Side-chain edits in a nanobody against a bacterial C_GCAxxG_C_C family protein

The target, a C_GCAxxG_C_C family protein or one domain of it: MYEDKHKGCARCTVAALQDAIDFIPADEALFRTASCLDGGATPDNSASCGAFTGSGMVIGWLCGTERFGDNSLSHELIHKVHKRFKEEHGSVICKKVRKSADGKCPEVVGMAAKWTAEILLRQFAQYE

The starting nanobody: EVQLVESGGGLVQAGGSLRLSCVASGITSLSHANAWYRQPPGNERDWVATIIDGSTYYADSVKGRFTVSRDNAKNTLYLQMNSLEPEDTATYYCWDILRNIWGQGTLVTVSS

Predicted complex (target, then binder):
Amino acid sequence: MYEDKHKGCARCTVAALQDAIDFIPADEALFRTASCLDGGATPDNSASCGAFTGSGMVIGWLCGTERFGDNSLSHELIHKVHKRFKEEHGSVICKKVRKSADGKCPEVVGMAAKWTAEILLRQFAQYE
Amino acid sequence: EVQLVESGGGLVQAGGSLRLSCVASGITSLSHANAWYRQPPGNERDWVATIIDGSTYYADSVKGRFTVSRDNAKNTLYLQMNSLEPEDTATYYCWDILRNIWGQGTLVTVSS
């Protein structure tokens, strides 16, 4: 469980994935860009959950192509994360996810990082 | 059919240097995300370095001694290994992460 005095759900999700997957090491620029997405990015928590958007940032960082290139792989992978959010919480909207999780956003972050790591490791890192 | 082929391994004395190459064969170029791993004798594969576009990242044990690079015109990934130590003895594998293709490995032996 990630505990942060600032409740940085997007930053915590990025950090958790960087810690969990050795070929995705800590990149400070990626971590910093998650800062504005914490807390659902709005005072009333009406935008996307930072655990979802943070997961998408890591996927895009690894899987995104050259500028304006074909981005279908990153979209495919974030769709799988979105499906898990819909199944677990019914939504990716911060306030709805919060309600579904009984306010326990650190647990939301932990599960999203786990789902995203599983998705990435199933997609990559297979070897004989 | 796309394959990765490592070369440049061999026997080297401690303190020496080696440059490993990983050439992608076929019509497909390397993706923008590649890595090197190594497997010491009798151990599991360990992460060595990642290159994503022009950004590079290294395991603490090799930082400052190893440099990963890519030559897109030659479709080749490199690992420059300097100041080699006996603990660097391993089979080194290149990996095209996004294509999920591994090379066959090249053995590096560092003697004291």

The site comprised the target's helical residues Trp61, Leu62, Cys63 and Gln123 and loop residues including Asp22, Phe23, Pro25, Asp27 and Phe124 through Tyr127. The binder met it with its three CDR loops and part of its framework. Numbering is sequential along each chain.

Nothing was measured in a laboratory: all structures and outcomes were computed. Each step was compared with the template, the best design up to that point, beginning with the starting nanobody.

Step 1. The model suggested that W95D left affinity far lower. The binder's Trp95, in CDR3, had packed against the target's Phe23, Phe124 and Ala125, and the variant could not be placed reliably. A small, charged side chain was probably a poor substitute for a broad ring on this nonpolar surface.

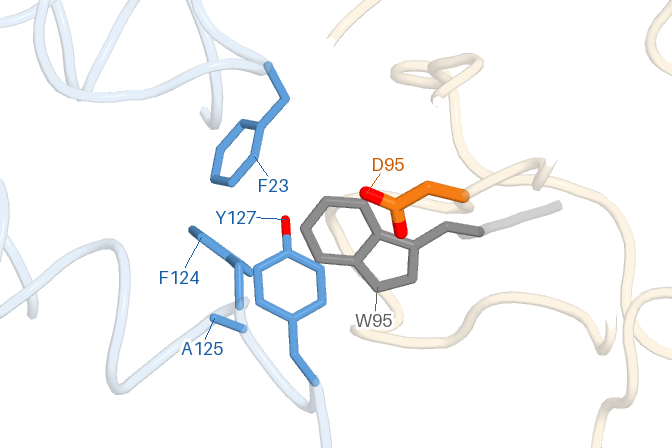
W95D near the target's Phe23, Phe124 and Ala125, with the old side chain gray, the new one orange and target residues blue. These views use one predicted model apiece and draw its polar contacts as dashes; some don't hold up in repeat predictions, and the text doesn't count them.

Step 2. T50Y+I97V+N100Y rendered the binder far less sticky in the prediction, with no dependable pose. In CDR2, Thr50 had hydrogen-bonded to the backbone of the target's Phe23. In CDR3, Ile97 had rested on the target's Phe23, Leu62 and Phe124, while Asn100 touched Phe124 and bonded to the Ala125 backbone. Two bulky tyrosines may have crowded the interface, but no edit was isolated.

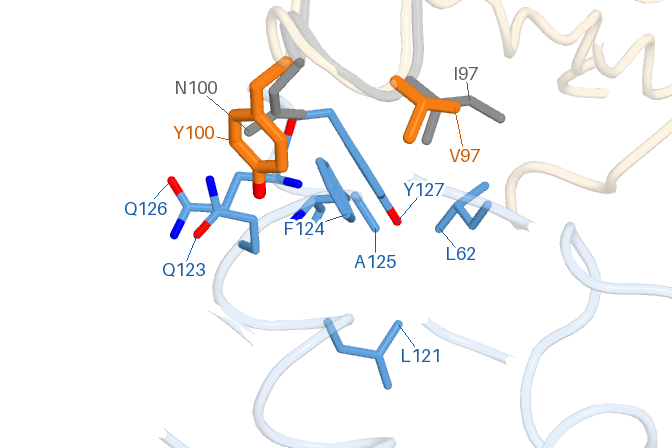
N100Y and I97V, laid onto the template's pose, near the target's Leu62, Phe124 and Ala125.

Step 3. The T50Y+I97M+N100Y variant was predicted to bind far worse, again without a trustworthy pose. Offering the target's nonpolar patch a flexible methionine instead of valine brought no rescue. The shared tyrosines, the loss of Ile97, or both could have been responsible.

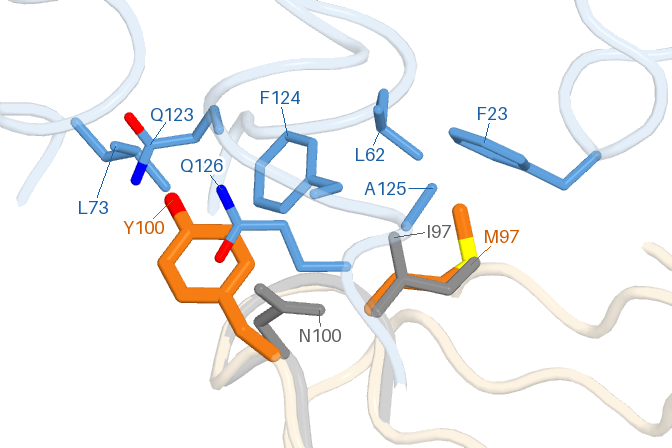
N100Y and I97M, laid onto the template's pose, near the target's Phe23, Leu62 and Phe124.

Step 4. L98S left modelled affinity far lower and the pose uncertain. The binder's Leu98, in CDR3, had nestled against the target's Leu62, Cys63 and Phe124. Serine was presumably too short and polar to cover them.

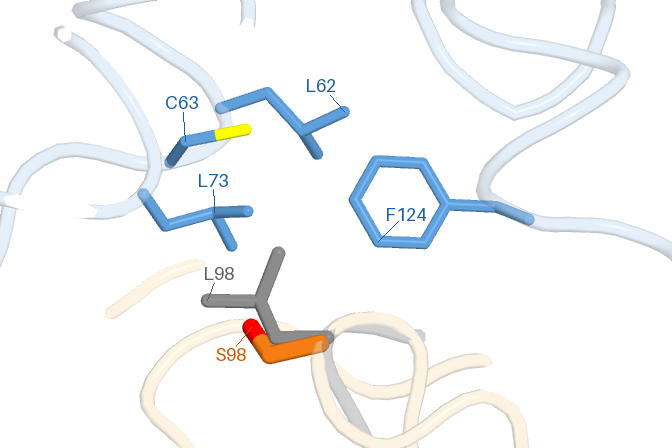
L98S, laid onto the template's pose, near the target's Leu62, Cys63 and Phe124.

Step 5. A33S+I52V+Y57F made the binder stickier in the prediction and became the template. In CDR1, Ala33 had only grazed the target's Leu62; Ser33 hydrogen-bonded to its backbone, while the binder's His32 lost its own bond there. In CDR2, Val52 kept the contact with the target's Trp61 but gave up Leu62. Phe57 still lay against the target's Pro25, Asp27 and Trp61, without tyrosine's hydrogen bond to Asp27. The serine bond may have helped, but the gain belonged to the three edits together.

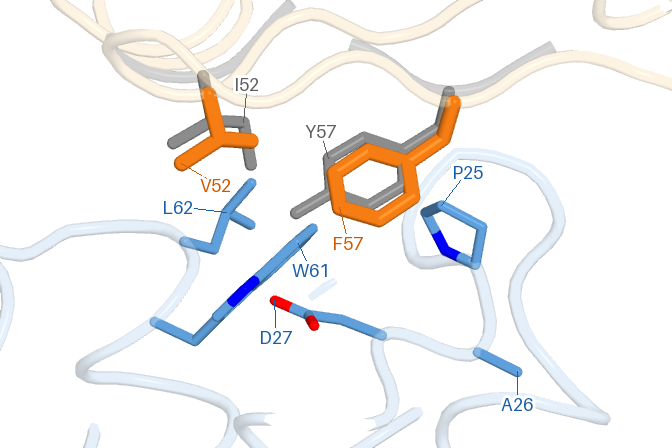
Y57F and I52V near the target's Pro25, Asp27, Trp61 and Leu62.

Step 6. The H32Y+W95F+N100I variant was expected to bind far worse and had no reliable placement. In the new template, His32 of CDR1 brushed the target's Gly64, Thr65 and Glu66, and Asn100 bonded to the backbone of the target's Gln123. Isoleucine's side chain could not make that bond, and phenylalanine offered less surface than Trp95, although neither could be blamed alone.

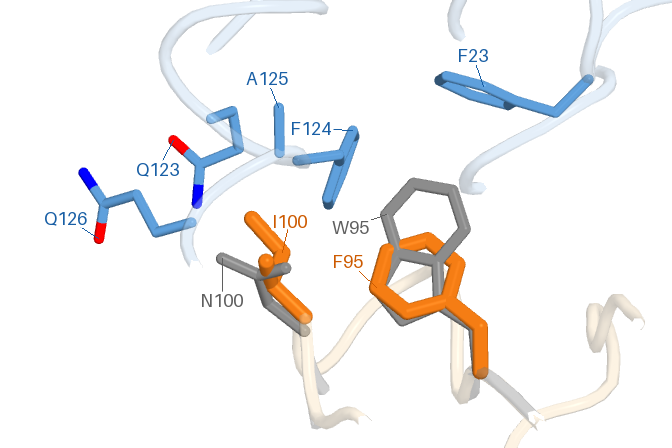
N100I and W95F, laid onto the template's pose, near the target's Phe23, Gln123 and Phe124.

Step 7. The model suggested that L98Y left affinity far lower, and it found no convincing pose. Tyrosine's long, rigid side chain may have fitted poorly among the target's Leu62, Cys63 and Phe124. Taken with serine, it implied a need for leucine's shape as well as its nonpolar character.

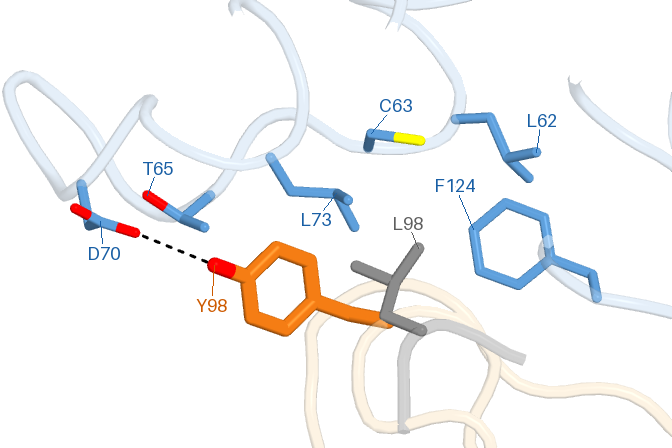
L98Y near the target's Leu62, Cys63, Leu73 and Phe124.

Step 8. I97A rendered the binder far less sticky in the model and left its position unresolved. Isoleucine had spanned the target's Phe23, Leu62 and Phe124, which a lone methyl group probably could not do. This single edit showed that the position mattered in its own right.

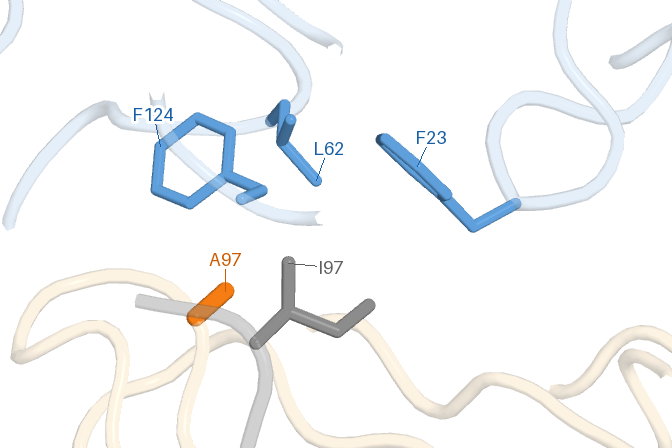
I97A near the target's Phe23, Leu62 and Phe124.

Step 9. The I97A+L98Y+N100M variant was predicted to bind far worse, with no credible pose. It removed both aliphatic side chains that had met the target's Leu62 and Phe124, plus the amide that bonded to Gln123. The first two edits had each been damaging alone, so little could be learned about methionine.

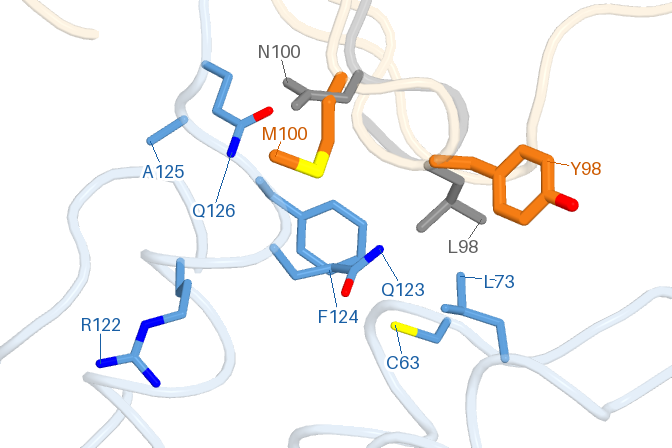
L98Y and N100M, laid onto the template's pose, near the target's Cys63, Gln123 and Phe124.

Step 10. D53G left predicted affinity higher and joined the template. This CDR2 position made no consistent contact with the target before or after, so contacts did not explain the gain. Glycine may have eased the loop's turn, or shedding a negative charge may have suited a site containing several acidic residues.

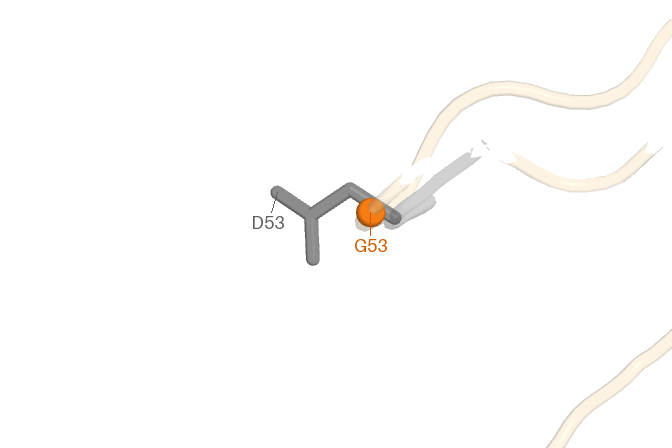
D53G, with no target residue close enough to be drawn.

Step 11. S33G+T50S+F57L made the binder far less sticky in the prediction and changed its pose. Gly33 lost the bond to the target's Leu62 and merely skimmed Phe124. Ser50 bonded to the backbone of the target's Phe124 instead of Phe23, and Leu57 lay on Phe23, away from Pro25, Asp27 and Trp61. Shrinking three contacting side chains together may have removed what held the earlier orientation.

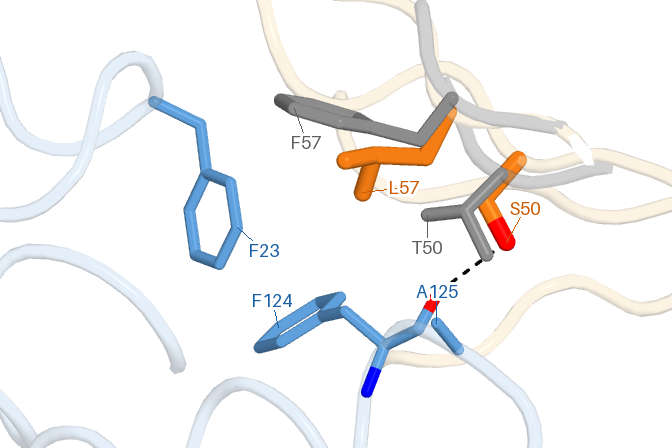
F57L and T50S near the target's Phe23, Phe124 and Ala125, with the old binder laid onto the new pose.

Step 12. The S33G+F57Y+N100I variant was expected to bind far worse and could not be positioned with confidence. It restored the original tyrosine but removed the side chains that bonded to the backbone of the target's Leu62 and Gln123. Losing both anchors was a plausible, though unisolated, cause.

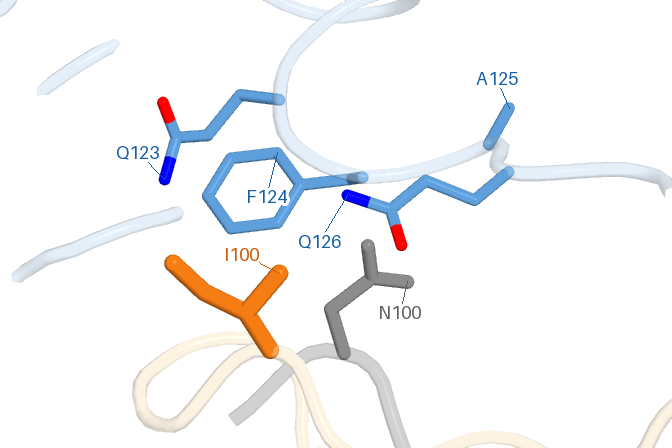
N100I near the target's Gln123, Phe124 and Ala125.

Step 13. The model suggested that N100D left affinity lower. Asp100 still touched the target's Phe124, but the bond to the Gln123 backbone disappeared. Aspartate has nearly asparagine's shape yet lacks its amide NH2, so this CDR3 position probably needed a hydrogen-bond donor. The tyrosine, isoleucine and methionine tried earlier also lacked that amide.

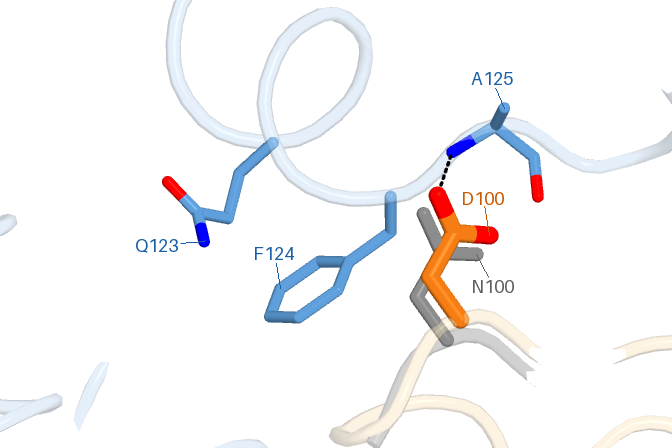
N100D near the target's Gln123, Phe124 and Ala125.

Step 14. V52I+G53D+L98Q rendered the binder far less sticky in the model. Ile52 touched the target's Trp61 as valine had, while Asp53 made no regular contact and undid step 10. Gln98 bonded to the backbone of the target's Leu62 and Gly64 and kept Cys63, but no longer packed against Leu62 or Phe124. The binder's Ile97 also lost the target's Phe23. The new hydrogen bonds apparently did not offset these combined losses.

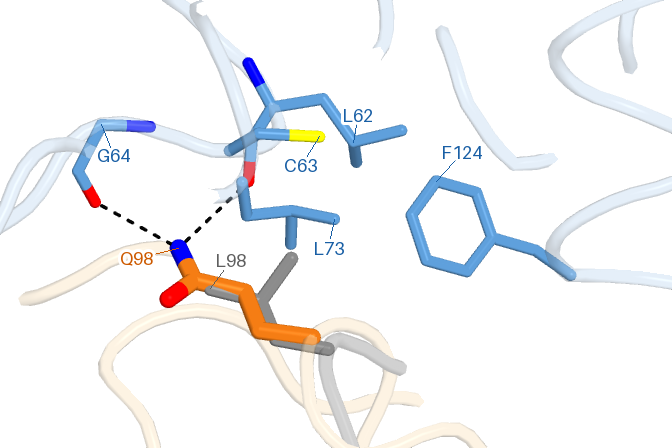
L98Q near the target's Leu62, Cys63, Gly64 and Phe124.

Step 15. The T50E variant was predicted to bind about the same, and the template was retained. Glu50 packed against the target's Phe23 instead of bonding to its backbone, and the binder's Ile97 slipped off that residue. Threonine's bond thus appeared dispensable, perhaps because glutamate's methylene groups supplied compensating contact.

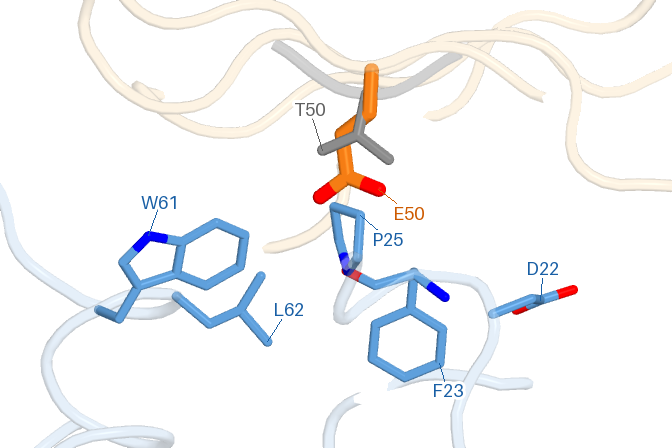
T50E near the target's Asp22, Phe23 and Pro25.

Step 16. T28D+S55R+L98A left modelled affinity far lower. Position 28, in CDR1, stayed clear of the target, while Arg55 in CDR2 gained a salt bridge to the target's Asp27 where serine had made no lasting contact. Ala98 only brushed the target's Cys63, Leu73 and Phe124, and the binder's Ile97 again lost Phe23. Given the other results at position 98, lost leucine packing probably outweighed any benefit from the salt bridge.

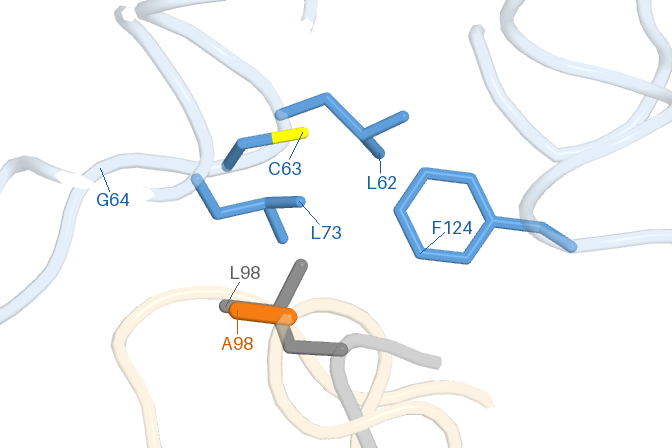
L98A near the target's Leu62, Cys63, Leu73 and Phe124.

The best design was the template from step 10, carrying A33S+I52V+D53G+Y57F. It was predicted to bind better than the starting nanobody, with moderate confidence in the modelled interface.

Its sequence: EVQLVESGGGLVQAGGSLRLSCVASGITSLSHSNAWYRQPPGNERDWVATIVGGSTFYADSVKGRFTVSRDNAKNTLYLQMNSLEPEDTATYYCWDILRNIWGQGTLVTVSS

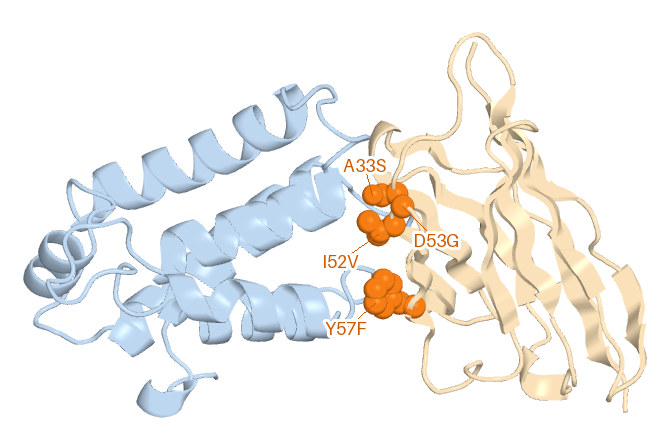
The whole final complex, with the target pale blue, the binder pale orange and the side chains that differ from the start as orange spheres.

The predictions favored a binder that covered the target's Phe23, Leu62, Cys63 and Phe124 with closely fitting nonpolar side chains: a broad aromatic at 95, isoleucine at 97 and leucine at 98. Beside this core, they favored an amide donor at 100 for the target's backbone, and glycine at 53. Ser33, Val52 and Phe57 were favored as a set, with a hydroxyl for the target's Leu62 backbone and nonpolar surfaces for Trp61 and Pro25. Position 50 accepted threonine or glutamate. The binder's framework residues Tyr37, Arg45, Trp47 and Trp102 completed the interface around the target's Asp22, Phe23, Pro25, Gln126 and Tyr127, but were never varied. The changes to avoid were charge at 95 or 100, truncation at 97, and small, polar or aromatic replacements at 98, even in variants that gained hydrogen bonds or a salt bridge.